# What a minibinder needs against ADP ribosylation factor like GTPase 3a

The target is ADP ribosylation factor like GTPase 3a: MIYVIDSSDRKTLEETSLELFELLEEEKLAAVPLLIFANKQDLATATPTSELVECLHLHTIRDRMWQLQACSAVTAQGLQDGMTWVCKNIKK

The minibinder at the start: SPEFLRRIFIEIQRQFNKIPITYDFVEEGADDISEEDKRESRRILTSVYRELRRLYREVRNMSSVRAKRLVEMLEVAMQMTKIVMDMLQ

Computed backbone of the complex, before any changes:
């Protein structure tokens, strides 16, 4: 499962966390590995990924593999690294 | 509507799962892939990109926080599709 967050929008982080955890409660998504792209890391206002992990409470996710991947859809940075993680952790 | 945005989210996940990314494909590069497999992968990627663009057009003008998040997902997915396509050239 892929989820994307706007790293430059600190005001919506709490709402984003709630939406994400609602999705994780879905029975049809049970134990599906989760890749989260922290998009817009090319912007100076981007929240560092270590801070995003804390603000989104990602360490409370214990029922699946997950990764937070810094990226920029504009520059393409980080996208191949995200694909590599999917390949290694969702092999088959 | 909430049901519409949920359907778009599910369809984005379906399209992403079609992208041919395997351990051998990503780590060994496109040169180790047969021409038959390259043609099949390019066909799949073309179809995926077309569908992602269609979904993008359906949500790009919506103003809700959920719709804007879907737009970002589609932008990331479309860019990933281009990266894999370029690897096969």

Every structure and every binding effect described here was computed, not measured.

## Helix 3 against Phe37, Leu79 and Met83

For the binder in complex with the target, the p.Met80Leu variant was predicted to be an affinity-neutral change. Binder residue 80 sits on helix 3, where Met80 packed on the target's Phe37, Leu79 and Met83. Leu80 kept all three contacts, probably because one flexible nonpolar side chain was swapped for another of similar size. The starting design stayed the current lead.

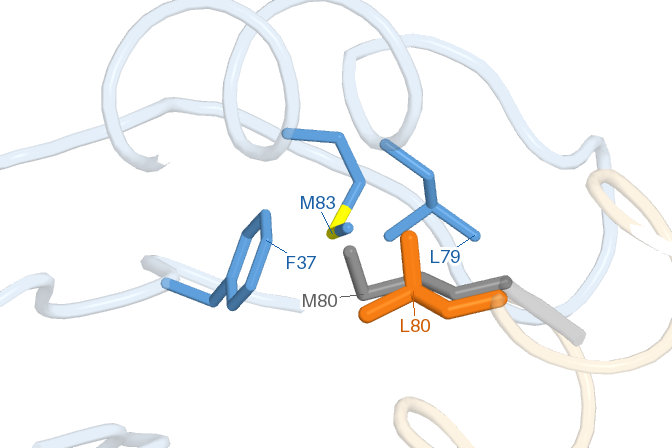
Binder p.Met80Leu near target Phe37, Leu79 and Met83, with the old side chain in gray, the new one in orange and the target's residues in blue. Here and below, any dashes link polar atoms that lie close in one sampled model; the discussion ignores those that don't recur across predictions.

p.Met80His likely disfavored complex formation, and the current lead was kept. At the same helix 3 position, His80 held on to target Met83 but lost Phe37 and Leu79. Histidine is more polar than methionine or leucine, which likely suits this greasy patch less well. Contacts from binder Ile21, Tyr23 and Val26 on helix 1 also dropped away, so the loss may not have been purely local.

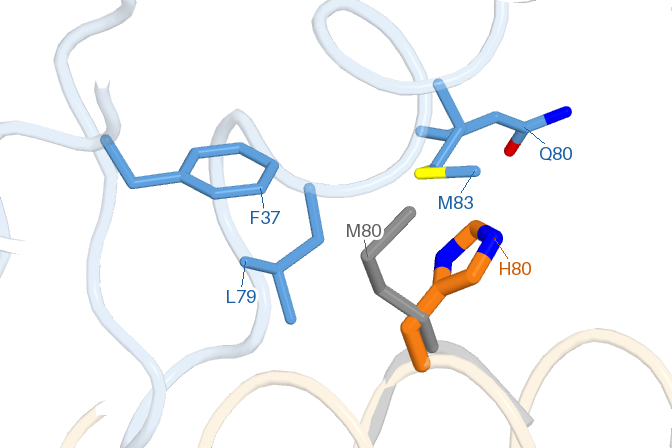
Binder p.Met80His near target Phe37, Leu79, Gln80 and Met83.

## Helix 1 beside Thr84, and helix 3 beside Ala73

Predicted effect of p.Val26Phe in the binder: it left binding to the target as is. Val26, on helix 1, had packed on target Thr84. The larger Phe26 turned to Gln80, Met83 and Cys87 instead. One set of contacts was traded for another, which may be why the extra aromatic bulk brought no predicted gain. The lead did not change.

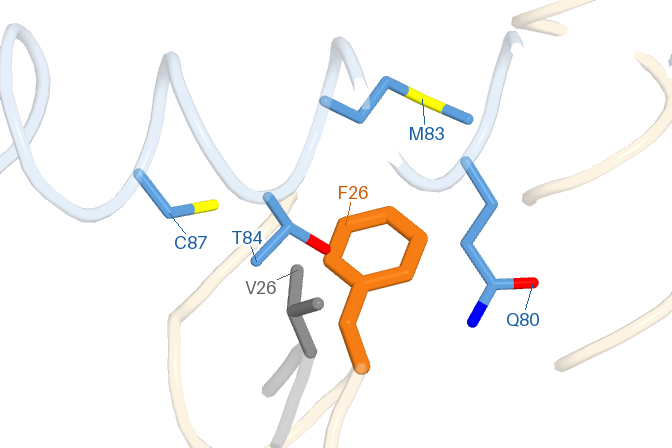
Binder p.Val26Phe near target Gln80, Met83, Thr84 and Cys87.

The interface score for p.Gln79Phe against the target was likely equal to that of the current lead, which remained in place. Gln79 lies on helix 3 and had packed on target Leu79. Phe79 kept that contact and added Ala73 and Ala76, as a larger nonpolar side chain plausibly would. Over on helix 1, however, binder Glu27 lost its salt bridge with target Lys88, which may have offset the gain.

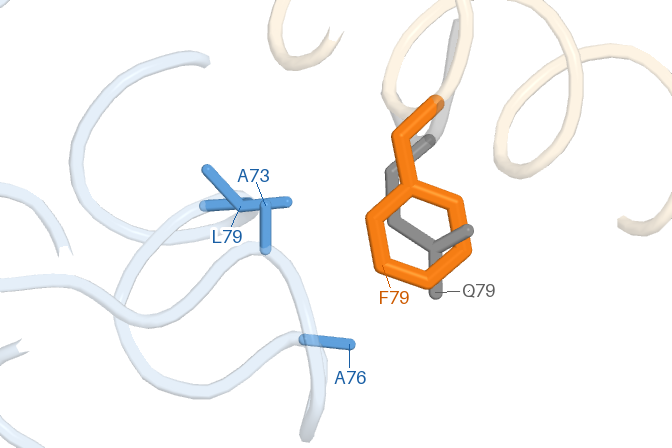
Binder p.Gln79Phe near target Ala73, Ala76 and Leu79.

Computed annotation for p.Glu75Arg: affinity-neutral. Glu75, also on helix 3, had made only marginal contact with target Ala73. Arg75 gave that up and came near target Lys40, another positive charge. Such a pairing should be mildly unfavorable, but binder Val76 gained a contact with target Asn39, and the two may have balanced. The lead carried on without this substitution.

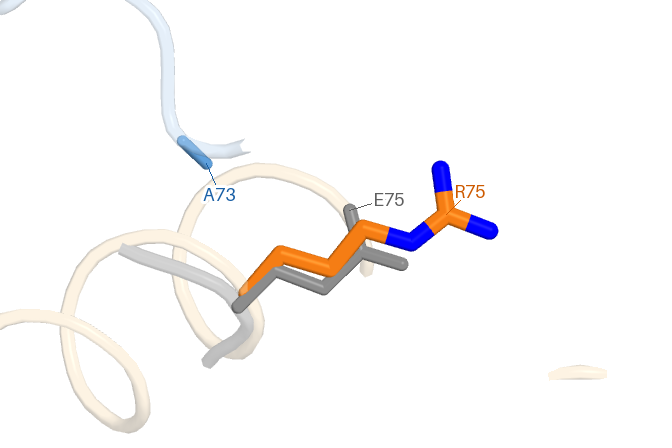
Binder p.Glu75Arg near target Ala73.

For the binder in complex with the target, the p.Ile21Met variant was predicted to be an affinity-neutral change. Ile21, on helix 1, had packed on target Met83, whereas Met21 found no lasting partner on the target. Binder Phe16 and Ile19 picked up contacts with Met83 as Ile83 let go of it. That reshuffling may explain why the lost contact cost so little in the prediction. Ile21 stayed in the lead.

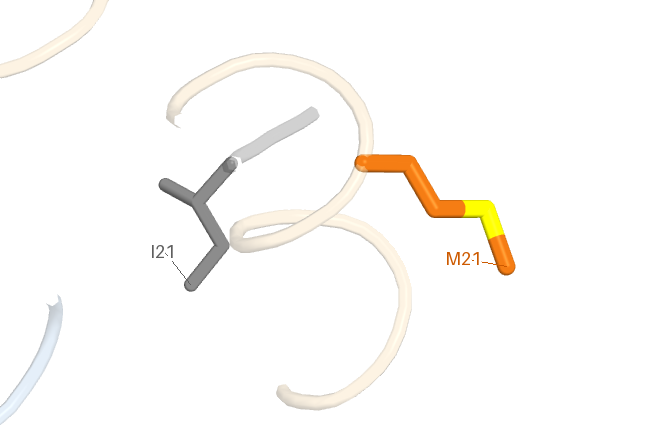
Binder p.Ile21Met, with the old binder laid onto the new pose and no target residue close enough to be drawn.

p.Glu75Ala likely left complex formation unaffected, and the lead was again unchanged. Ala75 made the same slight contact with target Ala73 that Glu75 had. With a negative, a positive and a small neutral side chain all predicted to perform alike here, position 75 probably contributes little to binding.

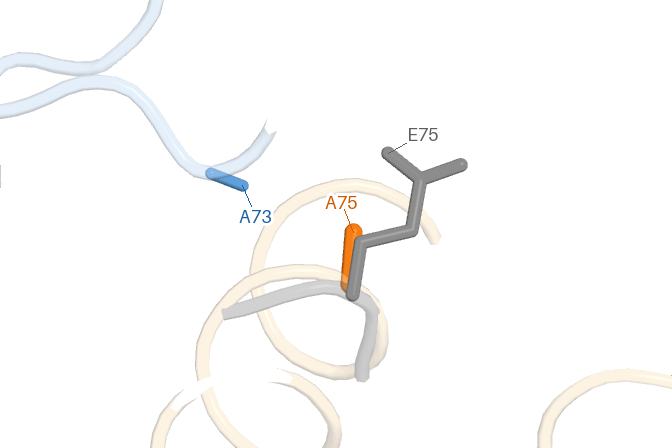
Binder p.Glu75Ala near target Ala73.

## Around Cys87, and along the Val4 strand

Predicted effect of p.Tyr23Phe in the binder: it strengthened binding to the target. On helix 1, Tyr23 had packed on target Cys87 and Lys88; Phe23 packed on Gln80 and Met83. The substitution removes a polar hydroxyl and keeps the aromatic ring, which likely suits contact with Met83. Neighbors moved too: binder Pro20 gained Met83 and Val86, while Gln13, Ile21 and Val26 each lost a contact. This variant became the current lead.

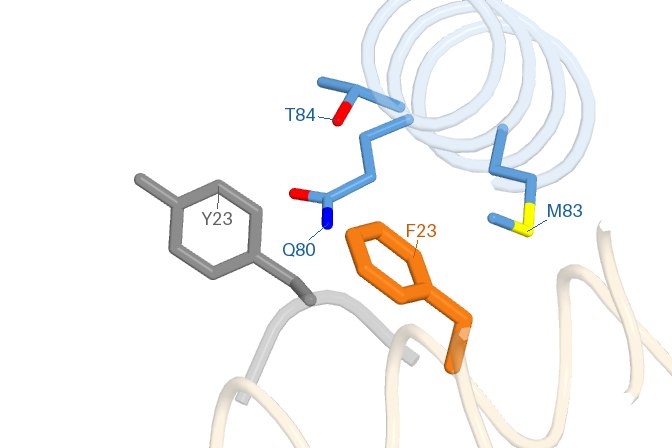
Binder p.Tyr23Phe near target Gln80, Met83 and Thr84, with the old binder laid onto the new pose.

The interface score for p.Met73His against the target was likely better than that of the current lead, so the substitution was carried forward beside Phe23. Met73, on helix 3, had packed on target Val4. His73 packed on both Tyr3 and Val4, and its side chain formed a hydrogen bond to the backbone of Val4. Methionine's side chain offers no comparable hydrogen bond, a likely reason for the predicted gain.

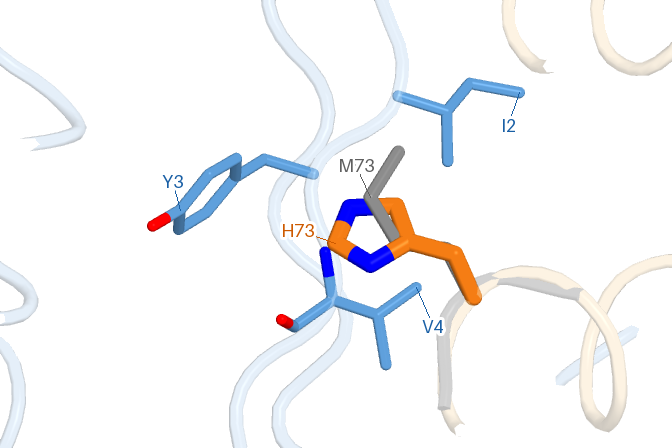
Binder p.Met73His near target Ile2, Tyr3 and Val4.

## The rim at Thr12, Glu15 and Lys91

Computed annotation for p.Val65Phe: affinity-neutral. Val65 sits on helix 3 and packed on target Thr12 and Glu15. Phe65 kept both and reached Thr16 and Glu19 as well. At the same time, binder Arg69 lost its packing on Thr16 and its salt bridge with Glu19. The larger ring may simply have taken over ground that Arg69 already covered. The lead kept Val65.

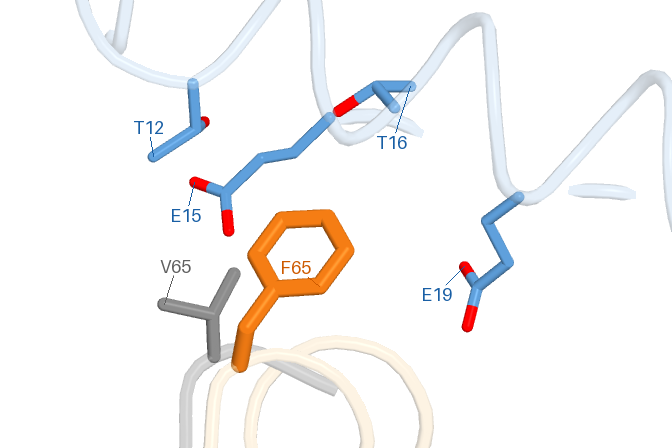
Binder p.Val65Phe near target Thr12, Glu15, Thr16 and Glu19.

For the binder in complex with the target, the p.Glu28Gln variant was predicted to be an affinity-neutral change. Glu28, on helix 1, had formed a salt bridge with target Lys91. Gln28 carries no charge, and it made no steady contact with the target. The predicted binding held up without the bridge, so this charge pair was probably worth little on its own. Glu28 remained in the lead.

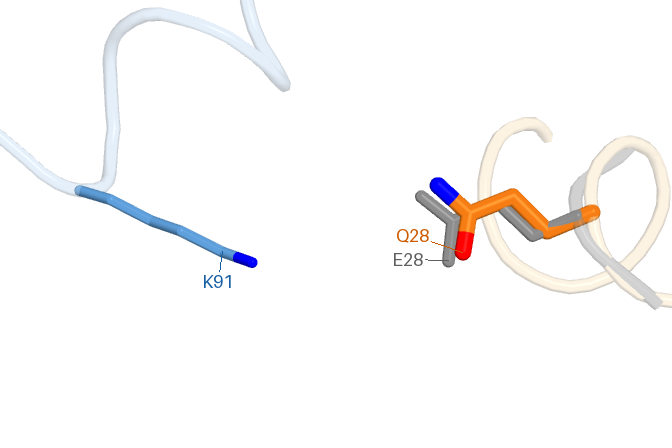
Binder p.Glu28Gln near target Lys91.

## Back to Ala73 and the Val4 strand

p.Gln79Ile likely left complex formation unaffected, and the lead stood. In the current lead, Gln79 packed on target Ala73, Ala76 and Leu79; Ile79 kept only Ala73. The earlier phenylalanine touched all three and was also predicted neutral. Position 79 therefore seems tolerant of polar and nonpolar side chains alike.

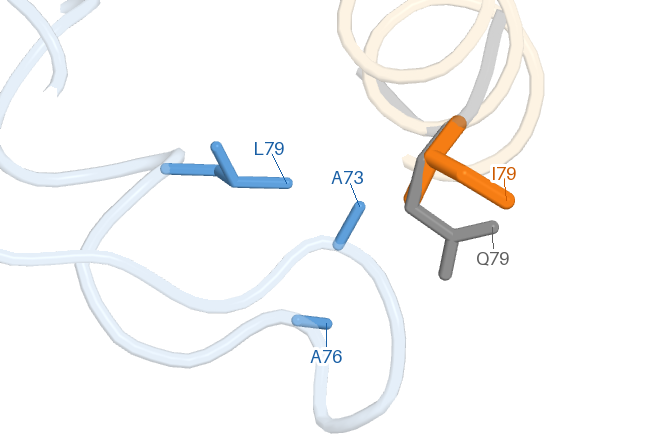
Binder p.Gln79Ile near target Ala73, Ala76 and Leu79.

Predicted effect of p.His73Val in the binder: it weakened binding to the target. Val73 packed on target Ile2, Tyr3 and Val4, one residue more than His73 had, but the hydrogen bond to the backbone of Val4 was gone. Valine's side chain cannot form one, and this probably mattered more than the added nonpolar contact. His73 was retained in the lead.

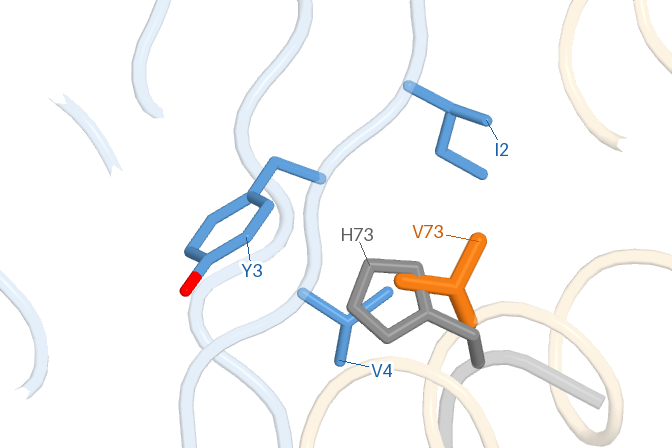
Binder p.His73Val near target Ile2, Tyr3 and Val4.

The interface score for p.Phe16Ser against the target was likely equal to that of the current lead, which was not altered. Phe16, on helix 1, had packed on target Ile2 and Val4. The small, polar Ser16 only grazed Ile2. Binder Arg69 gained packing on Val4 and His73 gained Ile2, which may have made up for the missing ring, although Phe9 lost contacts with Met1 and Tyr3.

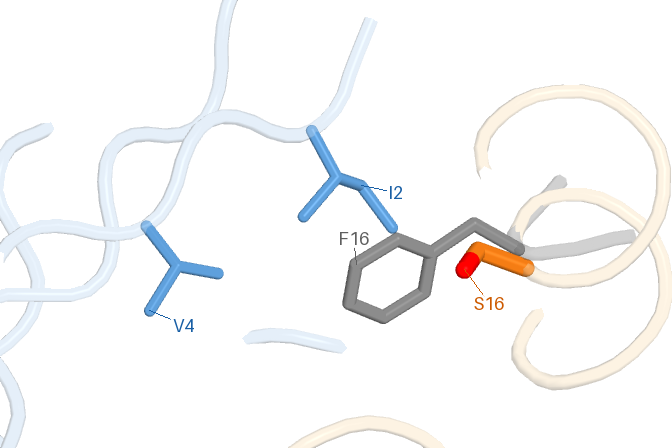
Binder p.Phe16Ser near target Ile2 and Val4.

## Near Val86, and the Thr12 rim again

Computed annotation for p.Pro20Ala: affinity-enhancing. Pro20, on helix 1, had packed on target Met83 and Val86. The smaller Ala20 made only slight contact with Val86 and Cys87. Binder Ile83 gained Met83 but lost Gln80, and Phe16 lost Val4. These contacts do not account for the predicted gain. The variant became the current lead, joining Phe23 and His73.

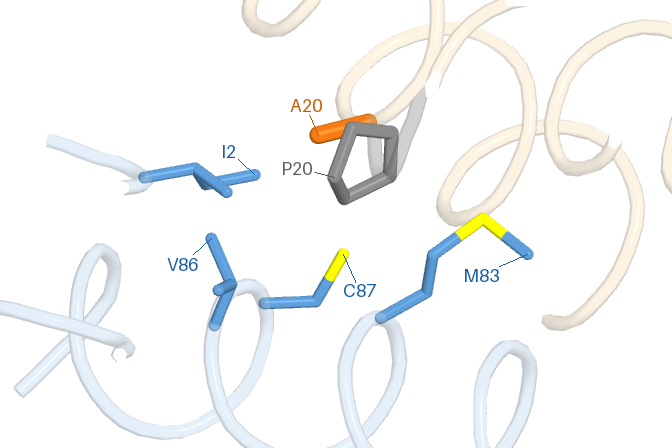
Binder p.Pro20Ala near target Ile2, Met83, Val86 and Cys87.

For the binder in complex with the target, the p.Val65Phe variant, now tried beside Ala20, was predicted to be an affinity-neutral change. As before, Phe65 added target Thr16 and Glu19 to Thr12 and Glu15. Arg69 again lost its salt bridge with Glu19, this time along with a hydrogen bond to Tyr3. The same trade-off likely applied, and Val65 stayed.

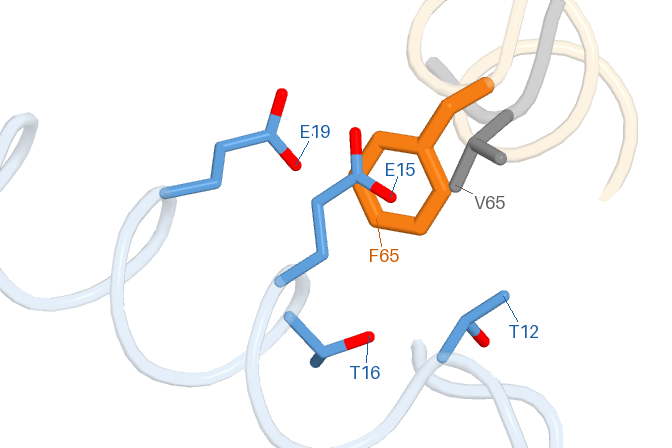
Binder p.Val65Phe near target Thr12, Glu15, Thr16 and Glu19, in the background that carries Ala20.

## The final design

The best design carried p.Tyr23Phe/p.Met73His/p.Pro20Ala and was predicted to bind far better than the starting one. Its modelled interface was a confident one.

The final minibinder: SPEFLRRIFIEIQRQFNKIAITFDFVEEGADDISEEDKRESRRILTSVYRELRRLYREVRNMSSVRAKRLVEHLEVAMQMTKIVMDMLQ

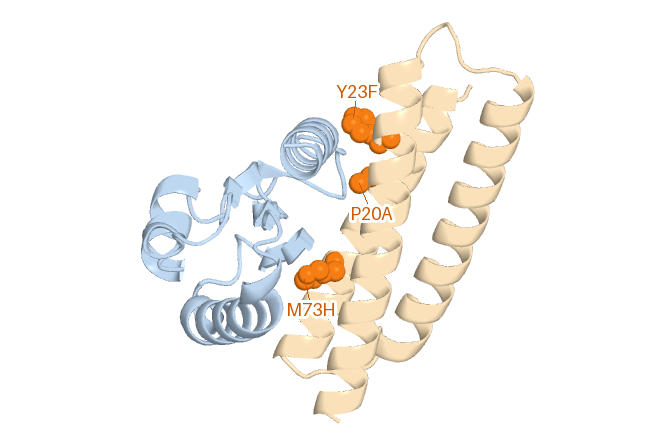
The whole final complex, with the target in pale blue, the binder in pale orange and the side chains that differ from the start as orange spheres.

## What this target wants from a binder

The predictions favor a nonpolar side chain at position 80, facing target Phe37, Leu79 and Met83. Methionine and leucine were equivalent there, and histidine is one to avoid. At position 73, beside Tyr3 and Val4, they favor histidine, which packs and also hydrogen-bonds to the target's backbone. Methionine and valine, which only pack, both fared worse.

At position 23, near Met83 and Cys87, phenylalanine is preferred to tyrosine. At position 20, alanine is preferred to proline, for reasons the contacts leave open.

Positions 16, 21, 26, 28, 65, 75 and 79 tolerated every substitution tried, so they look like poor places to seek large gains. Extra bulk at 26, 65 or 79 brought new contacts but no predicted benefit, a reminder that more contact is not the same as better binding.

The final model also pairs binder Arg6 with target Glu26, Arg66 and Arg69 with Glu19, and Glu72 with Lys40. Opposite charges make sense at these places, but none of those four binder residues was varied, so their importance remains untested.